Substitutions in a minibinder against a Coccomyxa ribonuclease 3

The binder covered a mostly helical surface of probable ribonuclease 3 from Coccomyxa sp. Obi, where leucines, valines and an isoleucine lay beside charged and polar side chains. All structures and binding outcomes here were computed, and none came from an assay.

Target sequence: MTVSLLEAFVHPSAGEFNNLRLAWIGDAAMQLVVSDLVFESLPELATTDILTDRRKAMVMRDFCAEGAIKLGWDKVAVAGKSFPKDKELTTNMLAEVFEAVWGAIYKDSGNNQAVVHDVYKRLFPLHALSSNEAAEEAAAATAEESASAVQNWWNNID

Starting sequence of the 89-residue binder: MSALEKLRELVEKAKRSEVSNEESLEVLEEVLEELERRNREKPSPALEIAADFIYIVVAIMKGRPMSMGSLKQALDLVERMVEEAIREA

A model of the two together, with the target as the first chain:
């Protein structure tokens, strides 16, 4: 079965050739990338509840729709003839396009999750920075005066 | 021949199924480099969007070769995005 990047941009309103199956598998591929980034970006003491909440925020439909718009995918997406030509795509439609692109990358690369991961980090480098890396960069920039605060935090854990 | 002229020729050859994955990848990487160069000289959201899209296509192709059908569709979309980016920049 041939999968194509163009298929990811075809909304179901355009017909039976559409992005629904790509969005379905892309949701899984995207969630794995986001899960990996969340796991690495939060401190080891973060509970799985916190990991889950952070992941939810990064895979919510509004967040996915924003990503699609940032990347210009809203301008490429195709809707059916019954959809008003001058109307902007809905949040749901954009989120499905976003997920479907990750599905296309996954399938067209030969089910290569490493490619999905690499592309995601290229497109969203700020998402790829861990909270530990950001904290380390901030600590380096603010000198050793901040190191005392971190050590006090550790010393006061009950 | 400029990277953009190579892209236009590549797309026309693709319509006739006269391109390979290797040839296409070579041209796409050259186009990506040119768009990144233009974006460094005069930053443009449209150039970034087109370059990001080409990066996706290149990353897929490096994972494994695209079928002729997928390649034709990807190249057509790339050409549309690049032409839009050049027109707006």
């Amino acid at each position: 079965m041939t999968v194509s990047l163009l298929e990811a941009f075809v909304h179901p309103s355009a017909g039976e050739f559409n992005n629904l199956r790509l969005a379905w598998i892309g949701d899984a591929a995207m969630q794995l990338v986001v899960s990996d980034l969340v796991f690495e970006s939060l401190p080891e003491l973060a509970t799985t509840d916190i990991l889950t909440d952070r992941r939810k925020a990064m895979v919510m439909r509004d967040f996915c729709a924003e990503g699609a718009i940032k990347l210009g995918w809203d301008k490429v997406a195709v809707a059916g003839k019954s959809f008003p030509k001058d109307k902007e795509l809905t949040t749901n439609m954009l989120a499905e396009v976003f997920e479907a692109v990750w599905g296309a990358i996954y399938k067209d690369s030969g089910n290569n999750q490493a490619v999905v991961h690499d592309v995601y980090k290229r497109l969203f480098p700020l998402h790829a920075l861990s909270s530990n890396e950001a904290a380390e960069e901030a600590a380096a920039a603010t000198a050793e005066e901040s190191a005392s605060a971190v050590q006090n935090w550790w010393n006061n854990i009950d | 021949m400029s990277a953009l002229e190579k892209l236009r020729e590549l797309v026309e050859k693709a319509k006739r199924s006269e391109v390979s994955n290797e040839e296409s990848l070579e041209v796409l990487e050259e186009v990506l480099e040119e768009l990144e160069r233009r974006n460094r000289e005069k930053p443009s959201p449209a150039l970034e969007i087109a370059a990001d899209f080409i990066y996706i296509v290149v990353a897929i192709m490096k994972g494994r070769p695209m079928s002729m059908g997928s390649l034709k569709q990807a190249l057509d979309l790339v050409e549309r995005m690049v032409e839009e980016a050049i027109r707006e920049a």

At the start, binder helix 3 laid Ile49, Phe53, Tyr55, Ile56 and Ile60 across target residues including Leu5, Leu71, Ile105 and Val119. Binder Glu36 and Asp52 formed salt bridges with target Arg122, and helix 4 met target Leu6 and Val76. Each trial altered the binder and was compared with the reference, the best design up to then.

Trial 1 changed Glu36 to Asp in helix 2 and Gly63 to Tyr in helix 3. The variant was predicted to bind more tightly and became the reference. The shorter acid kept the salt bridge to target Arg122, while the tyrosine rested against target Ser109 and Val115, which glycine had only grazed. That added cover may have helped, although neither substitution was tested alone.

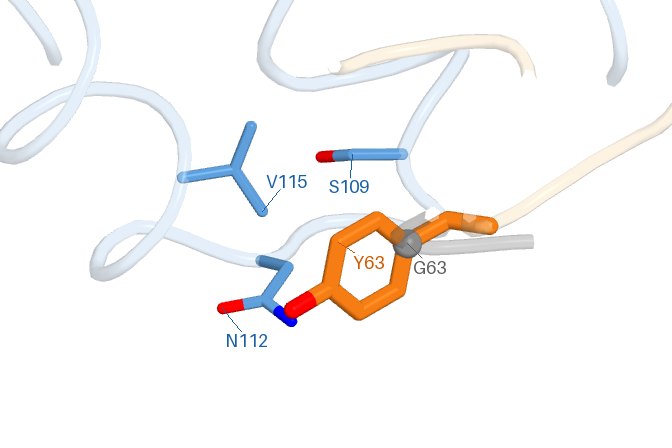
Gly63 to Tyr beside target Ser109, Asn112 and Val115, with the old residue gray, the new one orange and the target's residues blue. Only one of the repeated predictions is pictured each time, with dashes for its possible hydrogen bonds; the text counts only contacts that most of the models share.

Trial 2 changed Ile49 to Asn and Asp52 to Thr, both in helix 3. Binding was predicted to be far weaker, and the variant was dropped. It could not be placed reliably on the target. Ile49 had covered target Leu71 and Gly72, and Asp52 had paired with target Arg122, so losing both a nonpolar contact and a complementary charge was a plausible cause.

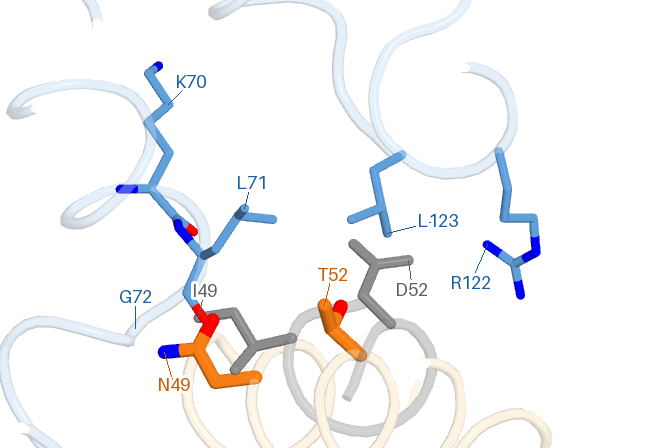
Ile49 to Asn and Asp52 to Thr, with target Leu71, Gly72, Arg122 and Leu123.

Trial 3 combined Ile49 to Tyr with Gln73 to Ile in helix 4. This variant was predicted to bind far more weakly and was not kept. Both new residues retained the old partners, target Leu71 and Gly72 for the tyrosine and target Leu6 for the isoleucine. However, binder Ile60 left target Leu5 and binder Leu77 left target Val76, suggesting that the bulky ring or the branched isoleucine disturbed the wider fit.

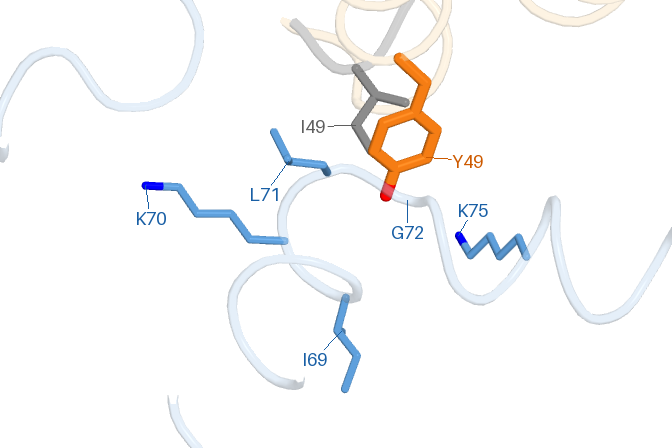
Ile49 to Tyr near target Lys70, Leu71, Gly72 and Lys75.

Trial 4 changed Ala59 to Asp in helix 3 and Arg64 to Lys in the following loop. The prediction was for much weaker binding, and the reference stood. No dependable binding arrangement emerged. Arg64 had hydrogen-bonded to the backbone of target Lys107 and touched Asp108. Ala59 had sat at the edge of target Val115 and Val119, nonpolar neighbors that would probably compensate poorly for stripping water from an aspartate.

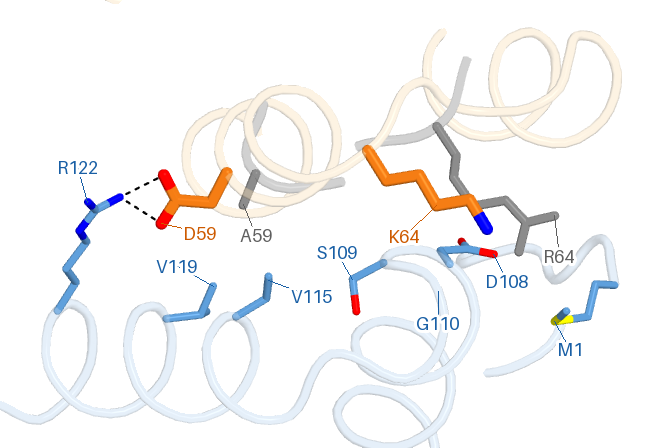
Arg64 to Lys and Ala59 to Asp, with target Asp108, Ser109, Val115 and Val119.

In trial 5, Phe53 went to Tyr and Tyr55 to Glu in helix 3, and Leu77 to Glu in helix 4. The variant was predicted to bind far more weakly and was discarded. Its position on the target was uncertain. Phe53 had contacted target Leu5, Leu77 target Val76, and Tyr55 target Val119 and Arg122, with a hydrogen bond to Asp118. The substitutions made these contacts more polar and could have brought an acid near target Asp118, both likely costs.

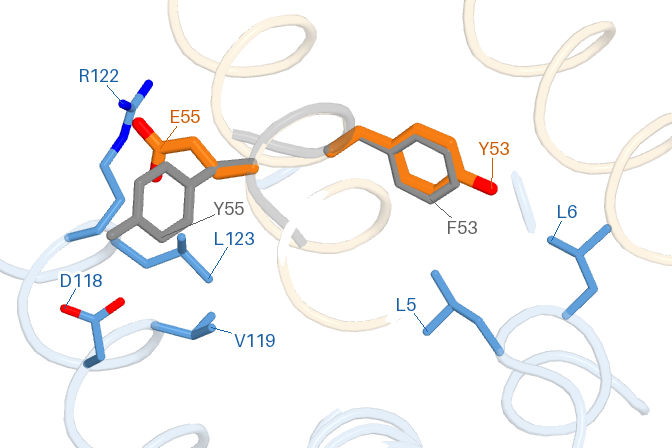
Tyr55 to Glu and Phe53 to Tyr, overlaid on the earlier design's pose, with target Leu5, Asp118, Val119 and Arg122.

Trial 6 changed Asp52 to Asn, Arg64 to Lys and Gln73 to Arg. Together they gave a design predicted to bind more tightly, which became the reference. Asn52 exchanged the salt bridge to target Arg122 for a hydrogen bond and stayed against target Leu123. Lys64 gave up the backbone hydrogen bond but reached target Met1 and formed a salt bridge with Asp108. Arg73 kept the contact with target Leu6. Credit could not be divided, but lysine's acceptance here pointed to Asp59 as the likelier problem in trial 4.

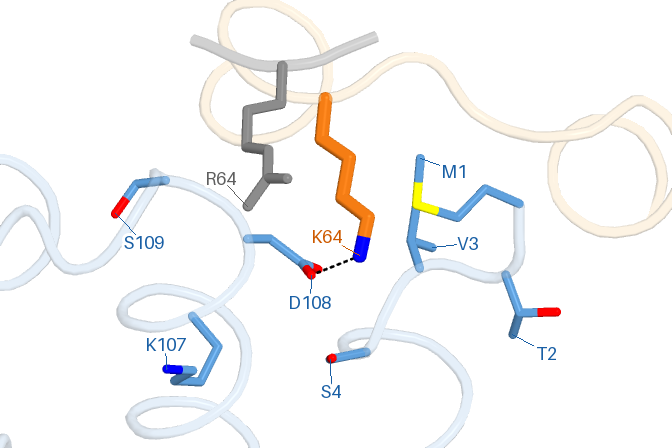
Arg64 to Lys among target Met1, Lys107, Asp108 and Ser109.

Trial 7 changed Ile60 to Tyr and Tyr63 to Val in helix 3. Far weaker binding was predicted, so neither was retained. Tyr60 gained a hydrogen bond to target Asp108 but lost Ile105, and Val63 kept target Ser109 without Val115. Binder Ile56 also shifted from target Ile105 and Val119 to Leu123. The new hydrogen bond apparently did not make up for the disrupted nonpolar core.

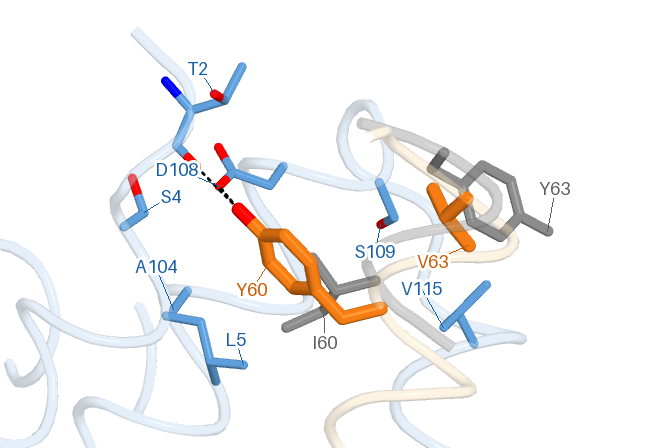
Ile60 to Tyr and Tyr63 to Val, with target Leu5, Asp108, Ser109 and Val115.

Trial 8 paired Tyr63 to Leu with Leu77 to Met. The result was predicted to bind more weakly and was set aside. Leu63 touched target Ser109 but no longer Val115. The flexible Met77 added target Phe9 to its Val76 contact, and binder Met81 also settled against Val76. Yet binder Ile60 lost target Ile105, as in trial 7, and that central contact may have mattered more than the gains along helix 4.

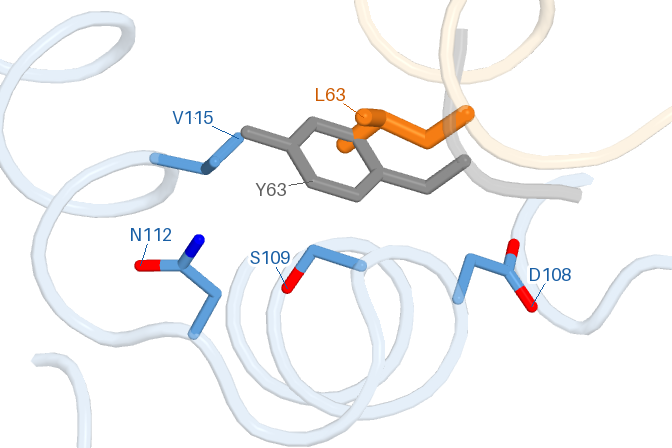
Tyr63 to Leu beside target Asp108, Ser109, Asn112 and Val115.

Trial 9 changed Leu32 to Asp in helix 2, along with Lys64 to Leu and Pro65 to Lys in the loop. The variant was predicted to bind much more weakly and was dropped. No reliable complex was modelled. Leu32 had only brushed target Arg122, and Pro65 target Met1, but leucine could not replace the salt bridge from Lys64 to target Asp108. Losing the rigid proline or charging a helical leucine site might also have unsettled the binder's fold.

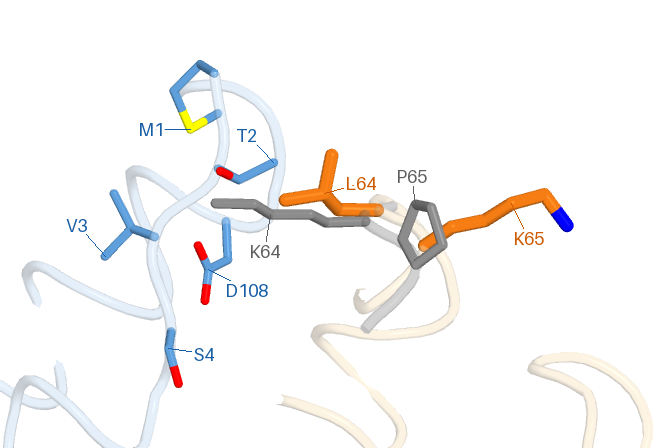
Lys64 to Leu and Pro65 to Lys near target Met1, Val3 and Asp108.

Trial 10 changed Ile56 to Arg in helix 3 and Glu84 to Asn in helix 4. Predicted binding became far weaker, leaving the reference in place. The variant found no trustworthy position. Ile56 had nestled among target Leu5, Trp73, Ile105 and Val119, a nonpolar hollow that probably could not accommodate a long, charged arginine. Asparagine also removed the charge with which Glu84 had paired with target Lys75.

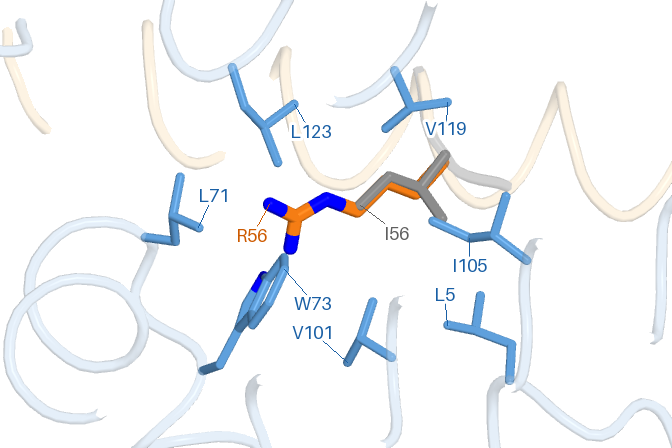
Ile56 to Arg, overlaid on the earlier design's pose, among target Leu5, Trp73, Ile105 and Val119.

Trial 11 changed Leu32 to Ile, plus Met81 to Ile and Glu84 to Arg in helix 4. This design was predicted to bind more weakly and was not adopted. Binder positions 32 and 81 remained marginal contacts of target Arg122 and Val76, respectively. The clearest difference was at position 84, where a salt bridge to target Lys75 gave way to a faint contact between like charges, possibly a repulsive one.

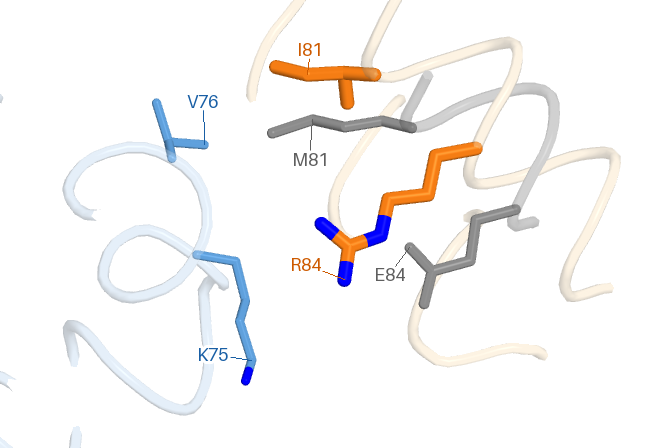
Glu84 to Arg and Met81 to Ile beside target Lys75 and Val76.

Trial 12 changed Ala46 to Ser and Tyr63 to Ala, both in helix 3. The variant was predicted to bind more tightly and became the reference. Position 46 had no lasting target contact before or after, and Ala63 kept target Ser109 while losing Val115. Binder Phe53, Tyr55 and Lys64 gained packing against target Leu5, Asp118 and Ser109, respectively. Meanwhile binder Ile60 left target Leu5, and the salt bridges of binder Lys64 and Glu84 disappeared. These mixed changes did not clearly explain the gain, though they showed that the Tyr63 ring was dispensable.

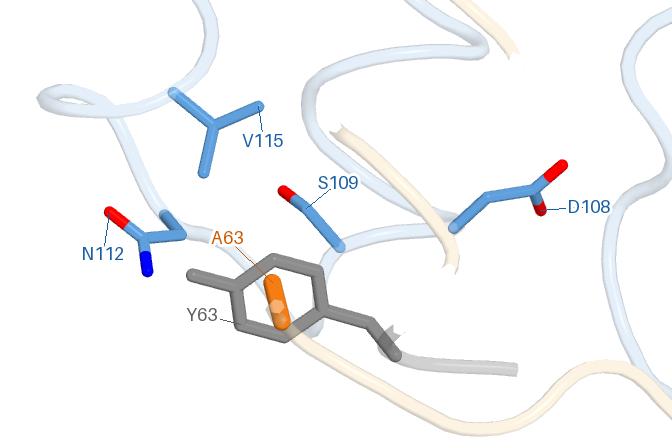
Tyr63 to Ala near target Asp108, Ser109, Asn112 and Val115.

Trial 13 changed Asp36 to Leu and Glu84 to Met. Binding was predicted to be weaker, and both were discarded. Neither new side chain held a target contact. Glu84 had by then only skimmed target Lys75, but Asp36 had bridged to target Arg122. The hydrogen bonds from binder Asn52 to target Arg122 and binder Tyr55 to target Asp118 also vanished, while binder Met66 and Ser70 gained contacts at the target's N-terminus. The acid at position 36 may have anchored that polar network.

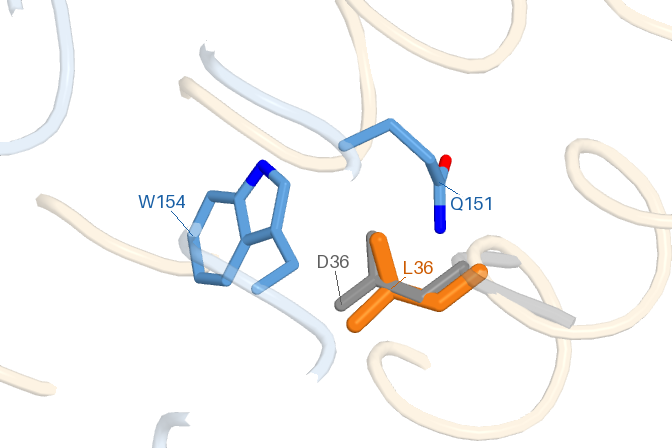
Asp36 to Leu, with the old binder overlaid on the new pose and target Gln151 and Trp154 drawn.

Trial 14 changed Ala51 to Ile and Tyr55 to Val in helix 3. The pair was predicted to bind far more weakly and was not kept. Ile51, like alanine, scarcely reached target Arg122. Val55 still touched Arg122 but lacked the length and hydroxyl with which tyrosine had engaged target Val119 and Asp118. Binder Asn52 lost its hydrogen bond and binder Ile56 left target Val119, suggesting that the ring had supported its neighbors too.

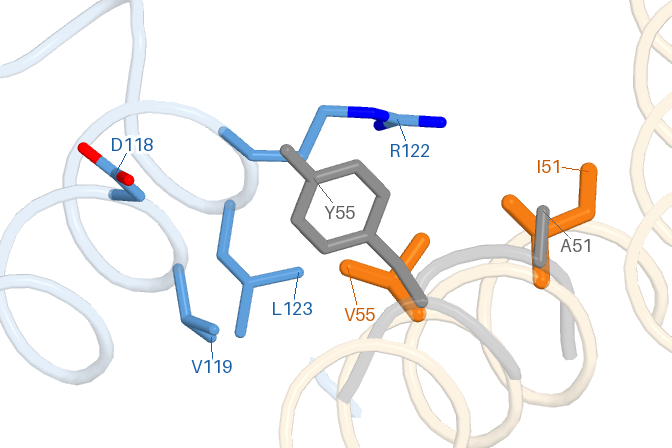
Tyr55 to Val and Ala51 to Ile, with target Asp118, Val119, Arg122 and Leu123.

Trial 15 changed Ile49 to Leu, Ala59 to Thr and Leu77 to Asn. Much weaker binding was predicted, and the reference was unchanged. Leu49 kept target Gly72 but lost Leu71, and polar Asn77 moved from target Val76 to Leu6. Thr59 pressed closer to target Val115 and Val119 than alanine had, while binder Tyr55 lost its hold on target Asp118. Crowding at position 59 and poorer nonpolar cover at 49 and 77 could each have contributed.

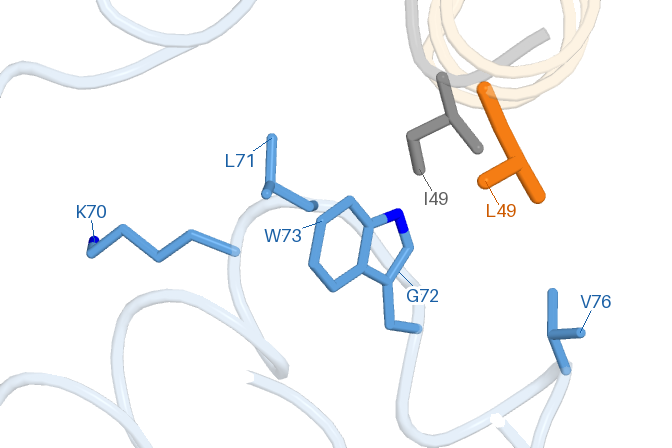
Ile49 to Leu near target Leu71, Gly72, Trp73 and Val76.

Trial 16 changed Ala51 to Ser and Asn52 to Pro in helix 3. The variant was predicted to bind far more weakly and was dropped. Ser51 lost alanine's light contact with target Arg122. Pro52 touched target Leu71 instead of Leu123 and could not hydrogen-bond to Arg122, and binder Tyr55 came away from target Asp118. Proline lacks a backbone amide hydrogen and probably distorted the main binding helix.

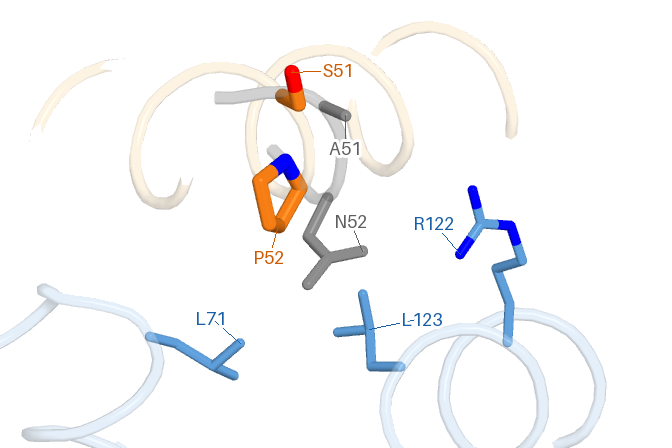
Asn52 to Pro and Ala51 to Ser, with target Leu71, Arg122 and Leu123.

The best design came from trial 12 and was predicted to bind far more tightly than the start, with a confidently modelled interface. It carried Glu36 to Asp, Ala46 to Ser, Asp52 to Asn, Gly63 to Ala, Arg64 to Lys and Gln73 to Arg.

Final sequence: MSALEKLRELVEKAKRSEVSNEESLEVLEEVLEELDRRNREKPSPSLEIAANFIYIVVAIMKAKPMSMGSLKRALDLVERMVEEAIREA

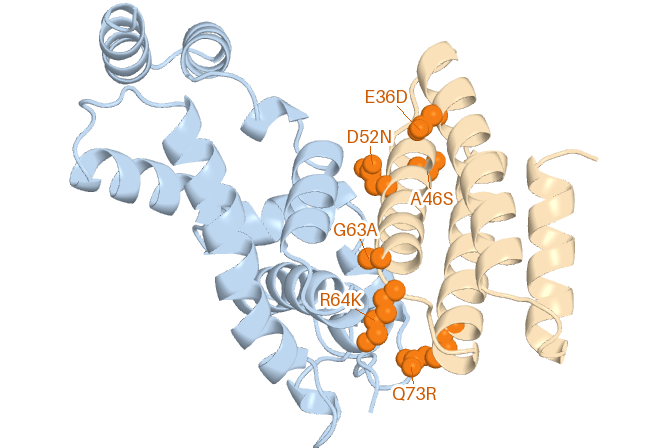
The whole final complex, with the target pale blue, the binder pale orange and the side chains that differ from the start as orange spheres.

Because substitutions came in groups, preferences at single positions remained inferences. The predictions favored a nonpolar face on binder helix 3: Ile49 against target Leu71 and Gly72, Phe53 against Leu5, Ile56 among Leu5, Ile105 and Val119, and Ile60 against Ile105. In helix 4 they favored Leu77 against target Val76, with Arg73 lying along target Leu6 and forming a salt bridge with Glu7.

Around target Arg122 they favored an acid at binder position 36, a hydrogen-bonding partner such as Asn at 52, and Tyr55, which also reached target Asp118 and Val119. Near target Ser109, Ala63 and Lys64 sufficed. They disfavored new charges at binder positions 56, 59 and 77, tyrosine in place of isoleucine at 49 or 60, loss of the Tyr55 ring, and proline within helix 3.